# Side-chain changes in an antibody Fv against an ADF-H domain protein

The starting design was an antibody Fv with no well-defined position on its target, an ADF-H domain-containing protein from Dinophyceae. Every structure here was predicted, and every binding outcome was inferred from those structures rather than measured.

Target: MASGGGAADGGLFRRDGGVKVSSGLDVSDPGIAEAWAKVRTDSDAETWMLLEYEGKSKLKVRASGAGGAEELLASITDDQILFGGLRTKAGKFICLMCMGEDAGAMARGRAAAHKNAAVNALDGTIGEVCGKNKEEFSENLAKVEF

Starting design: VH: QVQLQESGPGLVKPSETLSLTCTVSGFSVSDYELHWVRQAPGKGLEWLGVIFIGGVTKYNTPFTSRLTISVDTSKNQFSLKLSSVTAADTAVYYCARFDRVSLDHWGQGTLVTVSS VL: EIVLTQSPDFQSVTPKEKVTITCRASQSVGKNLHWYQQKPDQSPKLLIKHATTLQSGIPSRFSGSGSGTDFTLTINSLEAEDAATYYCQQHMRLPFTFGQGTKLEIK

Modelled complex:
Amino acid sequence: MASGGGAADGGLFRRDGGVKVSSGLDVSDPGIAEAWAKVRTDSDAETWMLLEYEGKSKLKVRASGAGGAEELLASITDDQILFGGLRTKAGKFICLMCMGEDAGAMARGRAAAHKNAAVNALDGTIGEVCGKNKEEFSENLAKVEF
Amino acid sequence: QVQLQESGPGLVKPSETLSLTCTVSGFSVSDYELHWVRQAPGKGLEWLGVIFIGGVTKYNTPFTSRLTISVDTSKNQFSLKLSSVTAADTAVYYCARFDRVSLDHWGQGTLVTVSS
Amino acid sequence: EIVLTQSPDFQSVTPKEKVTITCRASQSVGKNLHWYQQKPDQSPKLLIKHATTLQSGIPSRFSGSGSGTDFTLTINSLEAEDAATYYCQQHMRLPFTFGQGTKLEIK
Repeated sequence: MASGGGAADGGLFRRDGGVKVSSGLDVSDPGIAEAWAKVRTDSDAETWMLLEYEGKSKLKVRASGAGGAEELLASITDDQILFGGLRTKAGKFICLMCMGEDAGAMARGRAAAHKNAAVNALDGTIGEVCGKNKEEFSENLAKVEF
Repeated sequence: QVQLQESGPGLVKPSETLSLTCTVSGFSVSDYELHWVRQAPGKGLEWLGVIFIGGVTKYNTPFTSRLTISVDTSKNQFSLKLSSVTAADTAVYYCARFDRVSLDHWGQGTLVTVSS
Repeated sequence: EIVLTQSPDFQSVTPKEKVTITCRASQSVGKNLHWYQQKPDQSPKLLIKHATTLQSGIPSRFSGSGSGTDFTLTINSLEAEDAATYYCQQHMRLPFTFGQGTKLEIK
């Protein structure tokens, strides 16, 4: 569920500390950039990572791995909202969003508003895999080789 | 100290617009989802709607054509407008904020009576 | 829309006794259920969030349990100040909905 495609106030949306993020999502945890750097690196075994909320407006790394979709899906539940990213076998970067069916209505609404900021935290993503629950997410994830 | 306080006219004529303002202190309206809930005299609680961080609104189904919730960040306030009121809209109106999982702080409530 | 049904509607209780109030949801809400206390002419006050978590500043004699469709608010060793109406509220889906309320009085 995408936000309205918004530019930040003043016409610029950035992830560093010099520009206010319009969604209010905090992606400044250095663990995020560190984990993503590994996934972006072709020689690194890790091909996927997941982000989870800490509170309502901050993300942190939940998990990462090299074991493909089965390993990734084993780490998620329907009571959470998760963002993430993966490197395909073709070397492309895809963002992930799993909206757990049992996560309350306010959490799902926040996640929709945060989507652009979360995607921007994961440099170089060119597509997405989303699902409104774990089952739909799994179906869509199966279309991607990584 | 977190506080919310409703203000506005206590008496509104039928067919007119009910307008309330919630003034908050101890937090910024831009950092929380903000809700309106009402309670008719002697009745239970009825959720009216929410404004999310970033300005998206969601309203309870009976109110989708009549209700507007908005935020004024410069005044640290948010507001409710309910158009075309009838006696059925007589209630105590509460503003409340939503933390990570719950409506953790509520205003004191203000009674609005719809009468000729 | 998710309907919440509380039981009982009203209970007259003796101080120091244990009180149990139930809330049943018309469909699963997981743990997305809160309990509120409302005294006459006051706003609702959050007691229990996310089915089981005691809100800061609430006495430990209050507790919540349950998940899915069946939930319980328990008051151990009732105090006179606990006379109030209690509401459950679900936040699984919009619109948020509340139970009809349970009024407790002290004998």

Residues are numbered sequentially along each chain, not by an antibody scheme. Each design was compared with the parent sequence, meaning the best one up to that point.

## Design 1: heavy Phe52 to Thr and light Met92 to Tyr

Heavy Phe52 in CDR-H2 became Thr, and light Met92 in CDR-L3 became Tyr. Neither had an identifiable partner on the target. After these changes, the binder showed a loss in predicted affinity relative to the parent sequence. It still lacked a reliable pose, and the effects of the two changes could not be separated.

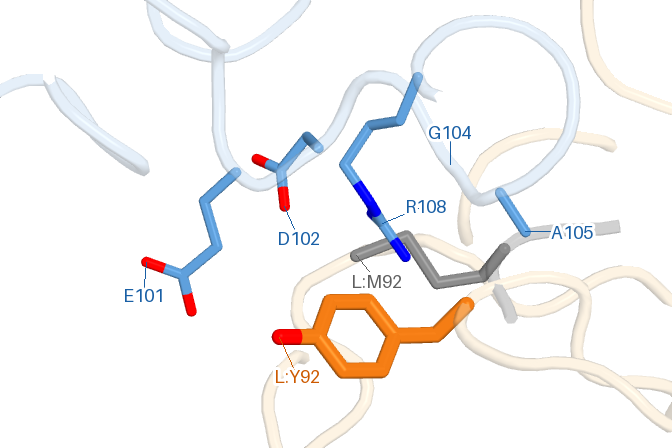
Light Met92 to Tyr, with the old side chain gray, the new one orange, and target Glu101, Asp102, Gly104, Ala105 and Arg108 blue. The close-ups each come from a single predicted structure, whose polar contacts are dashed; the text follows the consensus of the predictions, so the two can differ.

## Design 2: heavy Glu33 to Asp

Heavy Glu33 in CDR-H1, whose contacts were undefined, became Asp. This variant was thought to leave the binder less able to bind the target. Asp keeps the charge on a shorter side chain, so reach may have mattered, although no dependable pose supported that reading.

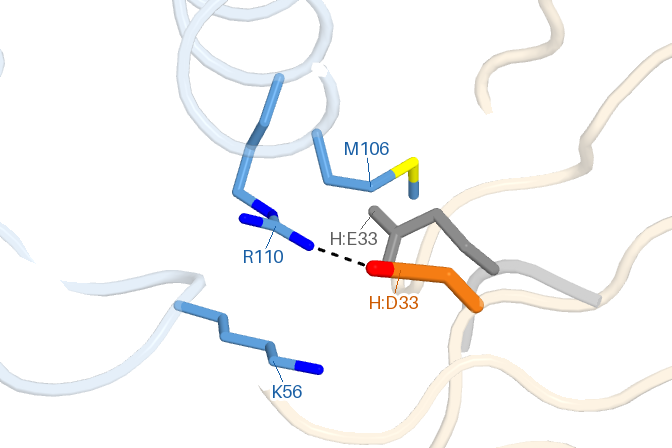
Heavy Glu33 to Asp, with target Lys56, Met106 and Arg110.

## Design 3: heavy Arg100 to Gly

Heavy Arg100 in CDR-H3, also without an assignable partner, became Gly. The variant was predicted to be a worse binder of the target than the parent sequence. Its placement remained uncertain, so contacts could not explain the loss.

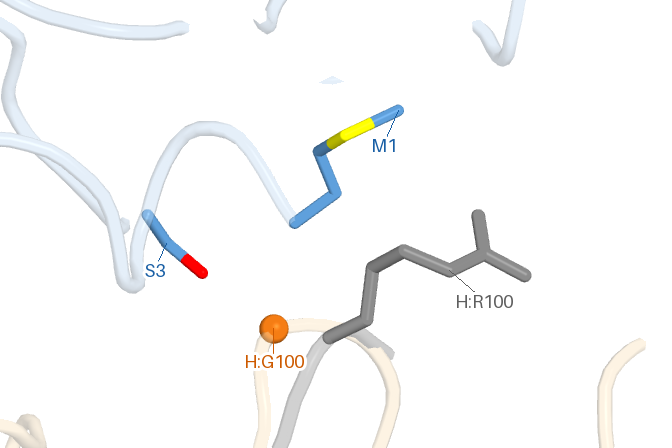
Heavy Arg100 to Gly, with the parent laid onto the new pose beside target Met1 and Ser3.

## Design 4: light Met92 to Asn

Light Met92, a flexible hydrophobic residue with no established contacts, became Asn. By the prediction, this probably improved binding greatly, and the change was carried forward.

The Fv now took a defined position. The Asn side chain hydrogen-bonded to the backbone of target Glu101 and Gly104, while its own backbone bonded to that of target Ala105, where a loop enters a helix. A short amide can satisfy exposed backbone groups as Met cannot, which likely anchored CDR-L3.

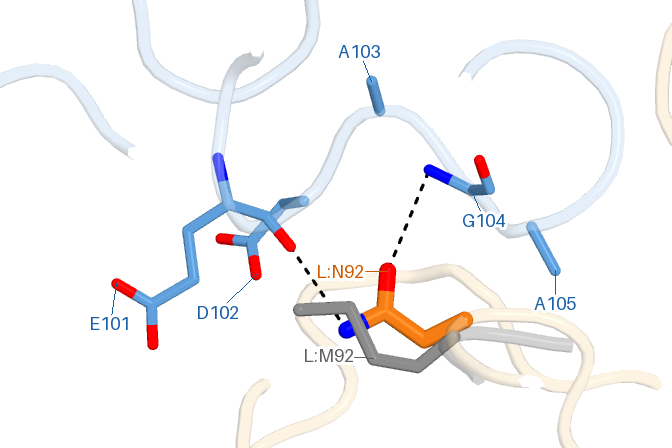
Light Met92 to Asn, with the parent laid onto the new pose beside target Glu101 through Ala105.

## Design 5: light His91 to Ser

Light His91 in CDR-L3, which shared a backbone-to-backbone hydrogen bond with target Ala105, became Ser. The change greatly improved predicted binding and joined light Asn92 in the parent sequence.

Ser kept the same bond, and the Fv shifted on the target. The contacts did not explain the gain, though a smaller side chain may have let the loop settle more comfortably.

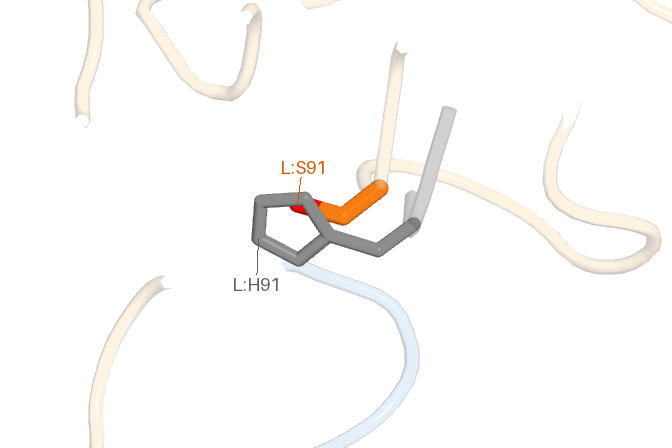
Light His91 to Ser, with no target residue near enough to be drawn.

## Design 6: light Asn92 to Phe

Light Asn92 became Phe. It had bonded to the backbone of target Glu101, Gly104 and Ala105, and through its own backbone to target Arg108. After the change, the binder showed a large loss in computed affinity.

In a shifted pose, Phe lay against target Asp102 and kept only the Ala105 bond. Light Arg93 traded its salt bridge with target Glu101 for a bond to the backbone of target Ala103, and heavy Asp99 lost its bond to target Lys56. Aromatic packing was apparently a poor substitute for an amide against this polar loop.

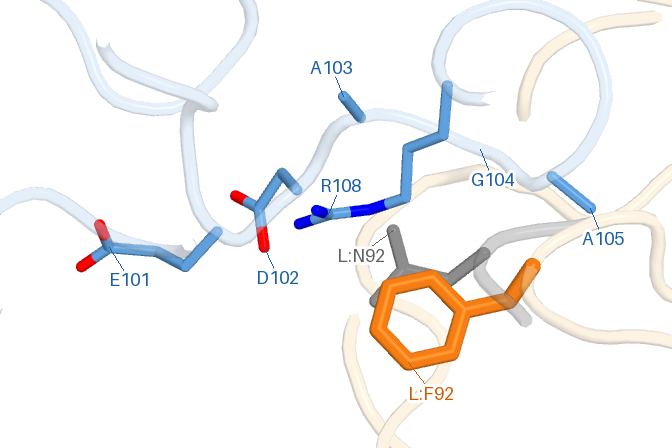
Light Asn92 to Phe, with target Glu101 through Ala105 and Arg108.

## Design 7: heavy Phe98 to Leu

Heavy Phe98 in CDR-H3, which rested against target Met106 and bonded through its backbone to target Lys56, became Leu. The variant was expected to leave the binder less able to bind.

Leu retained both contacts, but the Fv moved, and heavy Val50 and light Leu94 came away from target Met106. The ring may have helped shape the hydrophobic pocket around that methionine.

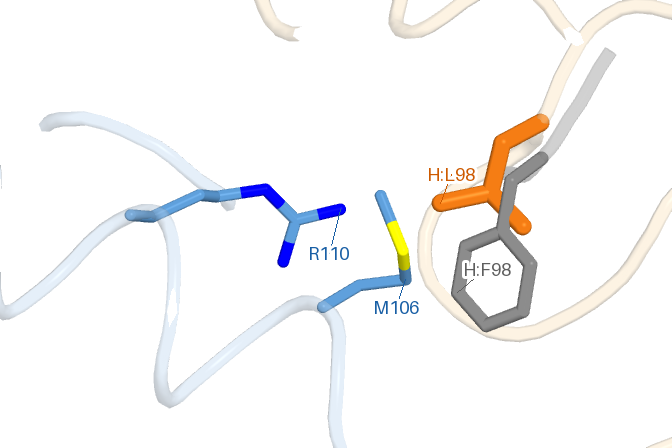
Heavy Phe98 to Leu, with target Met106 and Arg110.

## Design 8: heavy Val50 to Ile and heavy Asp99 to Glu

Heavy Val50 in CDR-H2, which touched target Met106, became Ile. Heavy Asp99 in CDR-H3, whose backbone bonded to target Lys56, became Glu. The variant was modelled as a far worse binder than the parent sequence.

Ile still met target Met106, but Glu held no consistent contact. As the pose changed, light Ser28 gained a hydrogen bond to target Asp102, and light Asn92 leaned against the same residue. Each change added only a carbon, suggesting a tight fit, but either could have caused the loss.

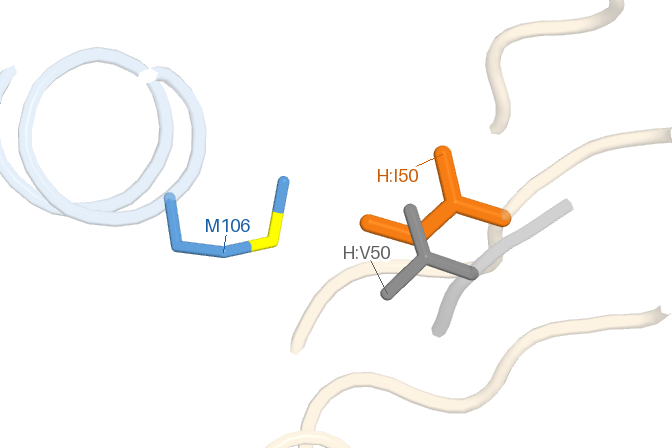
Heavy Val50 to Ile, with target Met106.

## Design 9: heavy Phe52 to Leu

Heavy Phe52, which lay across target Met106 and Gly109, became Leu. In the model, this probably impaired binding.

Leu reached only target Met106. In the altered pose, target Lys56 lost its salt bridge with heavy Glu33 and its bonds to the backbone of heavy Phe98 and Asp99. New backbone bonds, from heavy Asp31 to target Lys56 and heavy Asp99 to target Arg110, apparently did not compensate. Glycine leaves a flat patch on a helix, which a ring likely covered better.

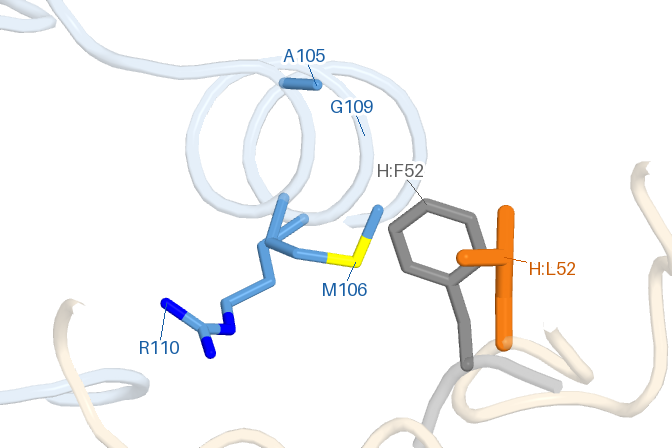
Heavy Phe52 to Leu, with target Ala105, Met106, Gly109 and Arg110.

## Design 10: heavy Thr57 to Asp and light Phe96 to His

Heavy Thr57 in CDR-H2, which had no lasting contact, became Asp. Light Phe96 in CDR-L3, which pressed against target Met106, became His. Together they greatly weakened predicted binding.

Asp found no partner, while His still touched target Met106. The Fv shifted, separating light Leu94 from that methionine and breaking the salt bridge between light Arg93 and target Glu101. A polar ring may have suited the hydrophobic pocket poorly, although the added charge could also have contributed.

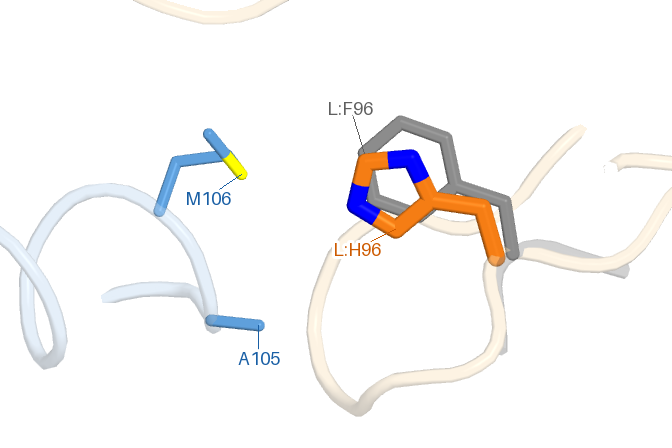
Light Phe96 to His, with target Ala105 and Met106.

## Design 11: heavy Gly54 to His and heavy Arg100 to Asp

Heavy Gly54 in CDR-H2, which had no regular partner, became His. Heavy Arg100, which lay against target Gly55 and Lys56, became Asp. After these changes, the binder showed a gain in predicted affinity over the parent sequence, and both were carried forward.

The pose adjusted, with His resting on target Ala113 and Asp only grazing target Lys56. His may have extended the interface along the helix, and Asp may have relieved repulsion near the lysine. Neither was tested alone, and the earlier loss with Gly at heavy position 100 cautioned against crediting removal of the positive charge by itself.

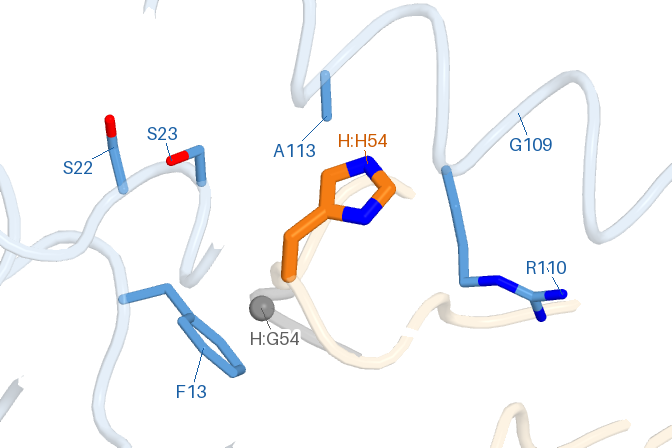
Heavy Gly54 to His, with the parent laid onto the new pose beside target Phe13, Ser22, Ser23, Gly109, Arg110 and Ala113.

## Design 12: heavy Tyr32 to Phe and heavy Val56 to Tyr

Heavy Tyr32 in CDR-H1, which brushed target Lys56, became Phe. Heavy Val56 in CDR-H2, which made no persistent contact, became Tyr. The variant was predicted to leave the binder about as able to bind as before, and neither change was kept.

Phe still only brushed the lysine, while the new Tyr reached target Phe13 and Ala113. Extra contact at the rim thus brought no evident net benefit.

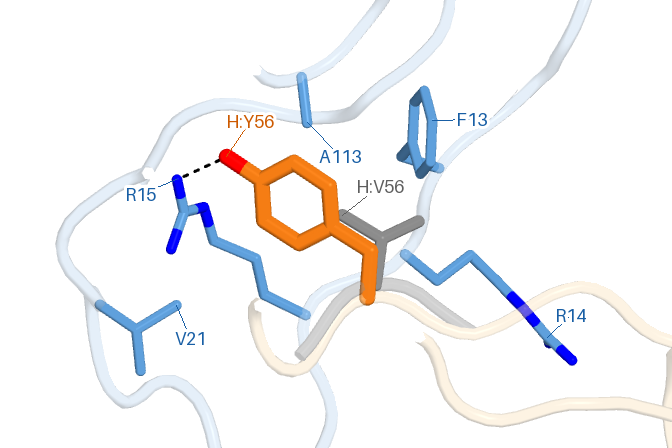
Heavy Val56 to Tyr, with the parent laid onto the new pose beside target Phe13, Arg14, Arg15, Val21 and Ala113.

## Design 13: light Val29 to Gly

Light Val29 in CDR-L1, in marginal contact with target Asp102, became Gly. The variant was computed to be about as good a binder as the parent sequence, which was retained. Gly made the same faint contact, suggesting that the Val side chain had contributed little to the interface.

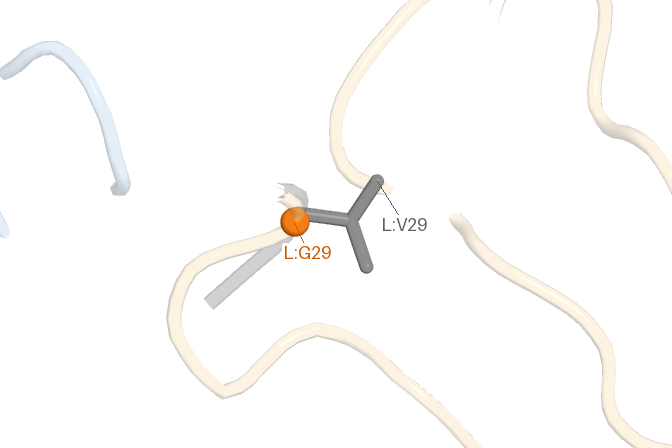
Light Val29 to Gly, with no target residue close enough to appear.

## Design 14: light Gly30 to Leu

Light Gly30 in CDR-L1, which just reached target Asp102, became Leu. According to the prediction, this probably impaired binding severely.

Leu pressed against target Glu101 and Asp102, and light Asn92 lost its bonds to the backbone of target Glu101 and Gly104. Hydrophobic bulk beside this acidic loop likely displaced more valuable polar interactions.

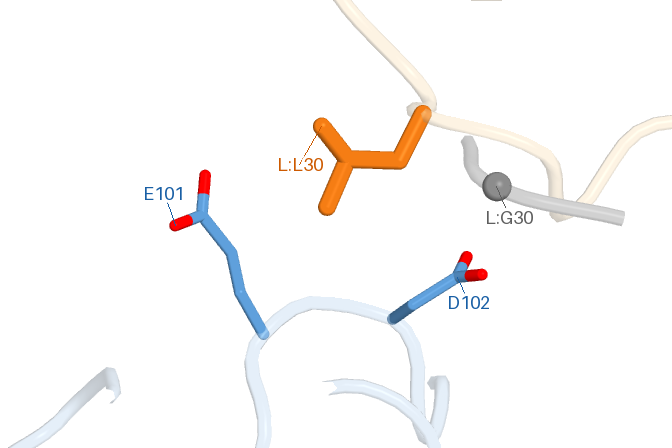
Light Gly30 to Leu, with target Glu101 and Asp102.

## Design 15: heavy Glu33 to Ser and light Arg93 to Ser

Heavy Glu33 and light Arg93 both became Ser. The glutamate had formed salt bridges with target Lys56 and Arg110 and touched target Met106. The arginine, in CDR-L3, had bonded to the backbone of target Glu101 and lain against target Arg108 despite their like charges. The pair of changes sharply weakened predicted binding.

The Fv no longer had a reliable position. Ser is short and uncharged, so the design probably lost anchors on both chains at once.

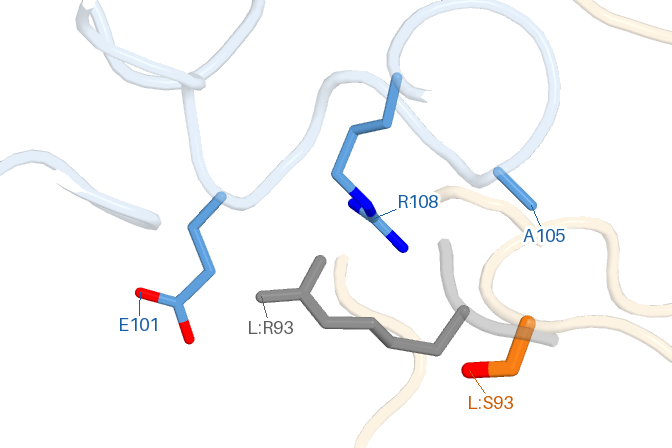
Light Arg93 to Ser in the double variant, with target Glu101, Ala105 and Arg108.

## Design 16: light Leu94 to Trp

Light Leu94 in CDR-L3, which sat against target Ala105 and Met106, became Trp. After the change, the binder showed a loss in modelled affinity.

Trp kept both contacts, but the Fv moved. Heavy Phe52 now touched target Arg110, and the backbone bond of heavy Asp99 switched from target Lys56 to Arg110. The indole was perhaps too large to fit without disturbing the heavy chain's placement.

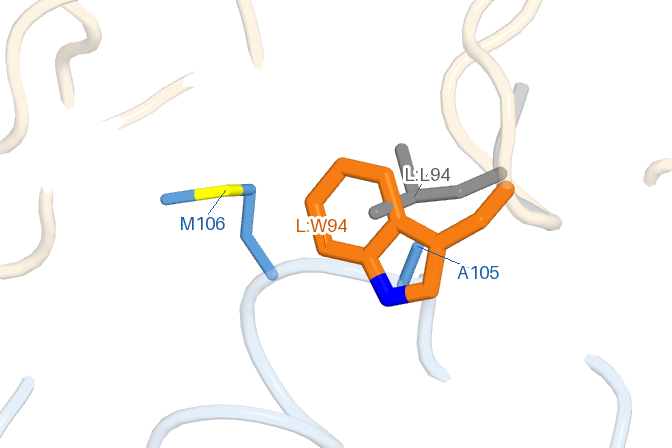
Light Leu94 to Trp, with target Ala105 and Met106.

## Design 17: light Arg93 to Ser

Light Arg93, bonded to the backbone of target Glu101 and lying against target Arg108, became Ser on its own. The variant was expected to leave the binder less able to bind.

Ser only skimmed target Ala105 and Arg108. Heavy Glu33 gained packing against target Lys56, but light Asn92 lost its bonds to target Glu101 and Gly104. The arginine's support for the loop apparently outweighed any charge repulsion. The loss was milder than in design 15, suggesting that removing heavy Glu33 had carried its own cost.

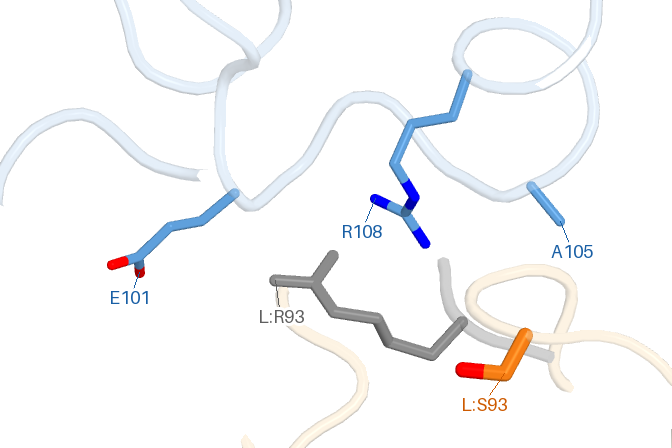
Light Arg93 to Ser alone, with target Glu101, Ala105 and Arg108.

## What the predictions favored

Design 11 was the best overall, with far better predicted binding than the start. It carried light Met92 to Asn, light His91 to Ser, heavy Gly54 to His and heavy Arg100 to Asp.

Final design: VH: QVQLQESGPGLVKPSETLSLTCTVSGFSVSDYELHWVRQAPGKGLEWLGVIFIHGVTKYNTPFTSRLTISVDTSKNQFSLKLSSVTAADTAVYYCARFDDVSLDHWGQGTLVTVSS VL: EIVLTQSPDFQSVTPKEKVTITCRASQSVGKNLHWYQQKPDQSPKLLIKHATTLQSGIPSRFSGSGSGTDFTLTINSLEAEDAATYYCQQSNRLPFTFGQGTKLEIK

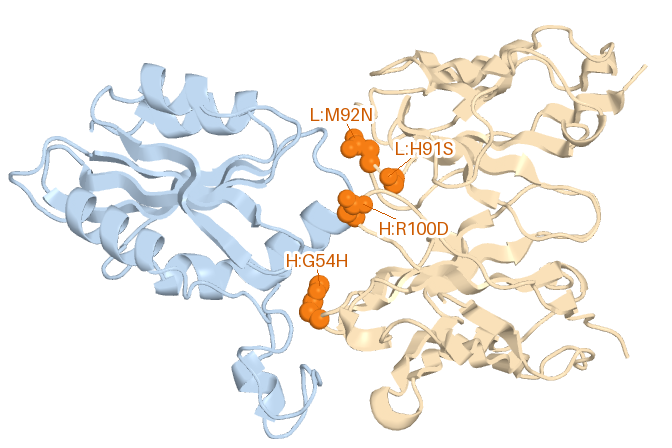
The whole final complex, with the target pale blue, the binder pale orange, and side chains that differ from the start as orange spheres.

Against the target's Glu101 to Ala105 stretch, the predictions favored hydrogen bonds to the backbone. This meant a short amide at light position 92, flanked by small Ser91 and long Arg93, with light Asn32 bonding to the backbone of target Asp102.

Around target Met106, they favored a closely fitted, largely hydrophobic pocket built from heavy His35, Val50, Phe52 and Phe98 and light Leu94 and Phe96. Beside it, they favored an acid with the reach of heavy Glu33 to bridge target Lys56 and Arg110, while the backbone of heavy Phe98 and Asp99 also held the lysine. Heavy His54 and Asp100 were favored as a pair.

The predictions argued against bulk at light positions 30, 91 and 92, Trp at light position 94, Leu in place of the heavy-chain phenylalanines, and shortening heavy Glu33 or light Arg93. They favored preserving the loop hydrogen bonds, the methionine pocket and the salt bridges together over adding contact at their expense.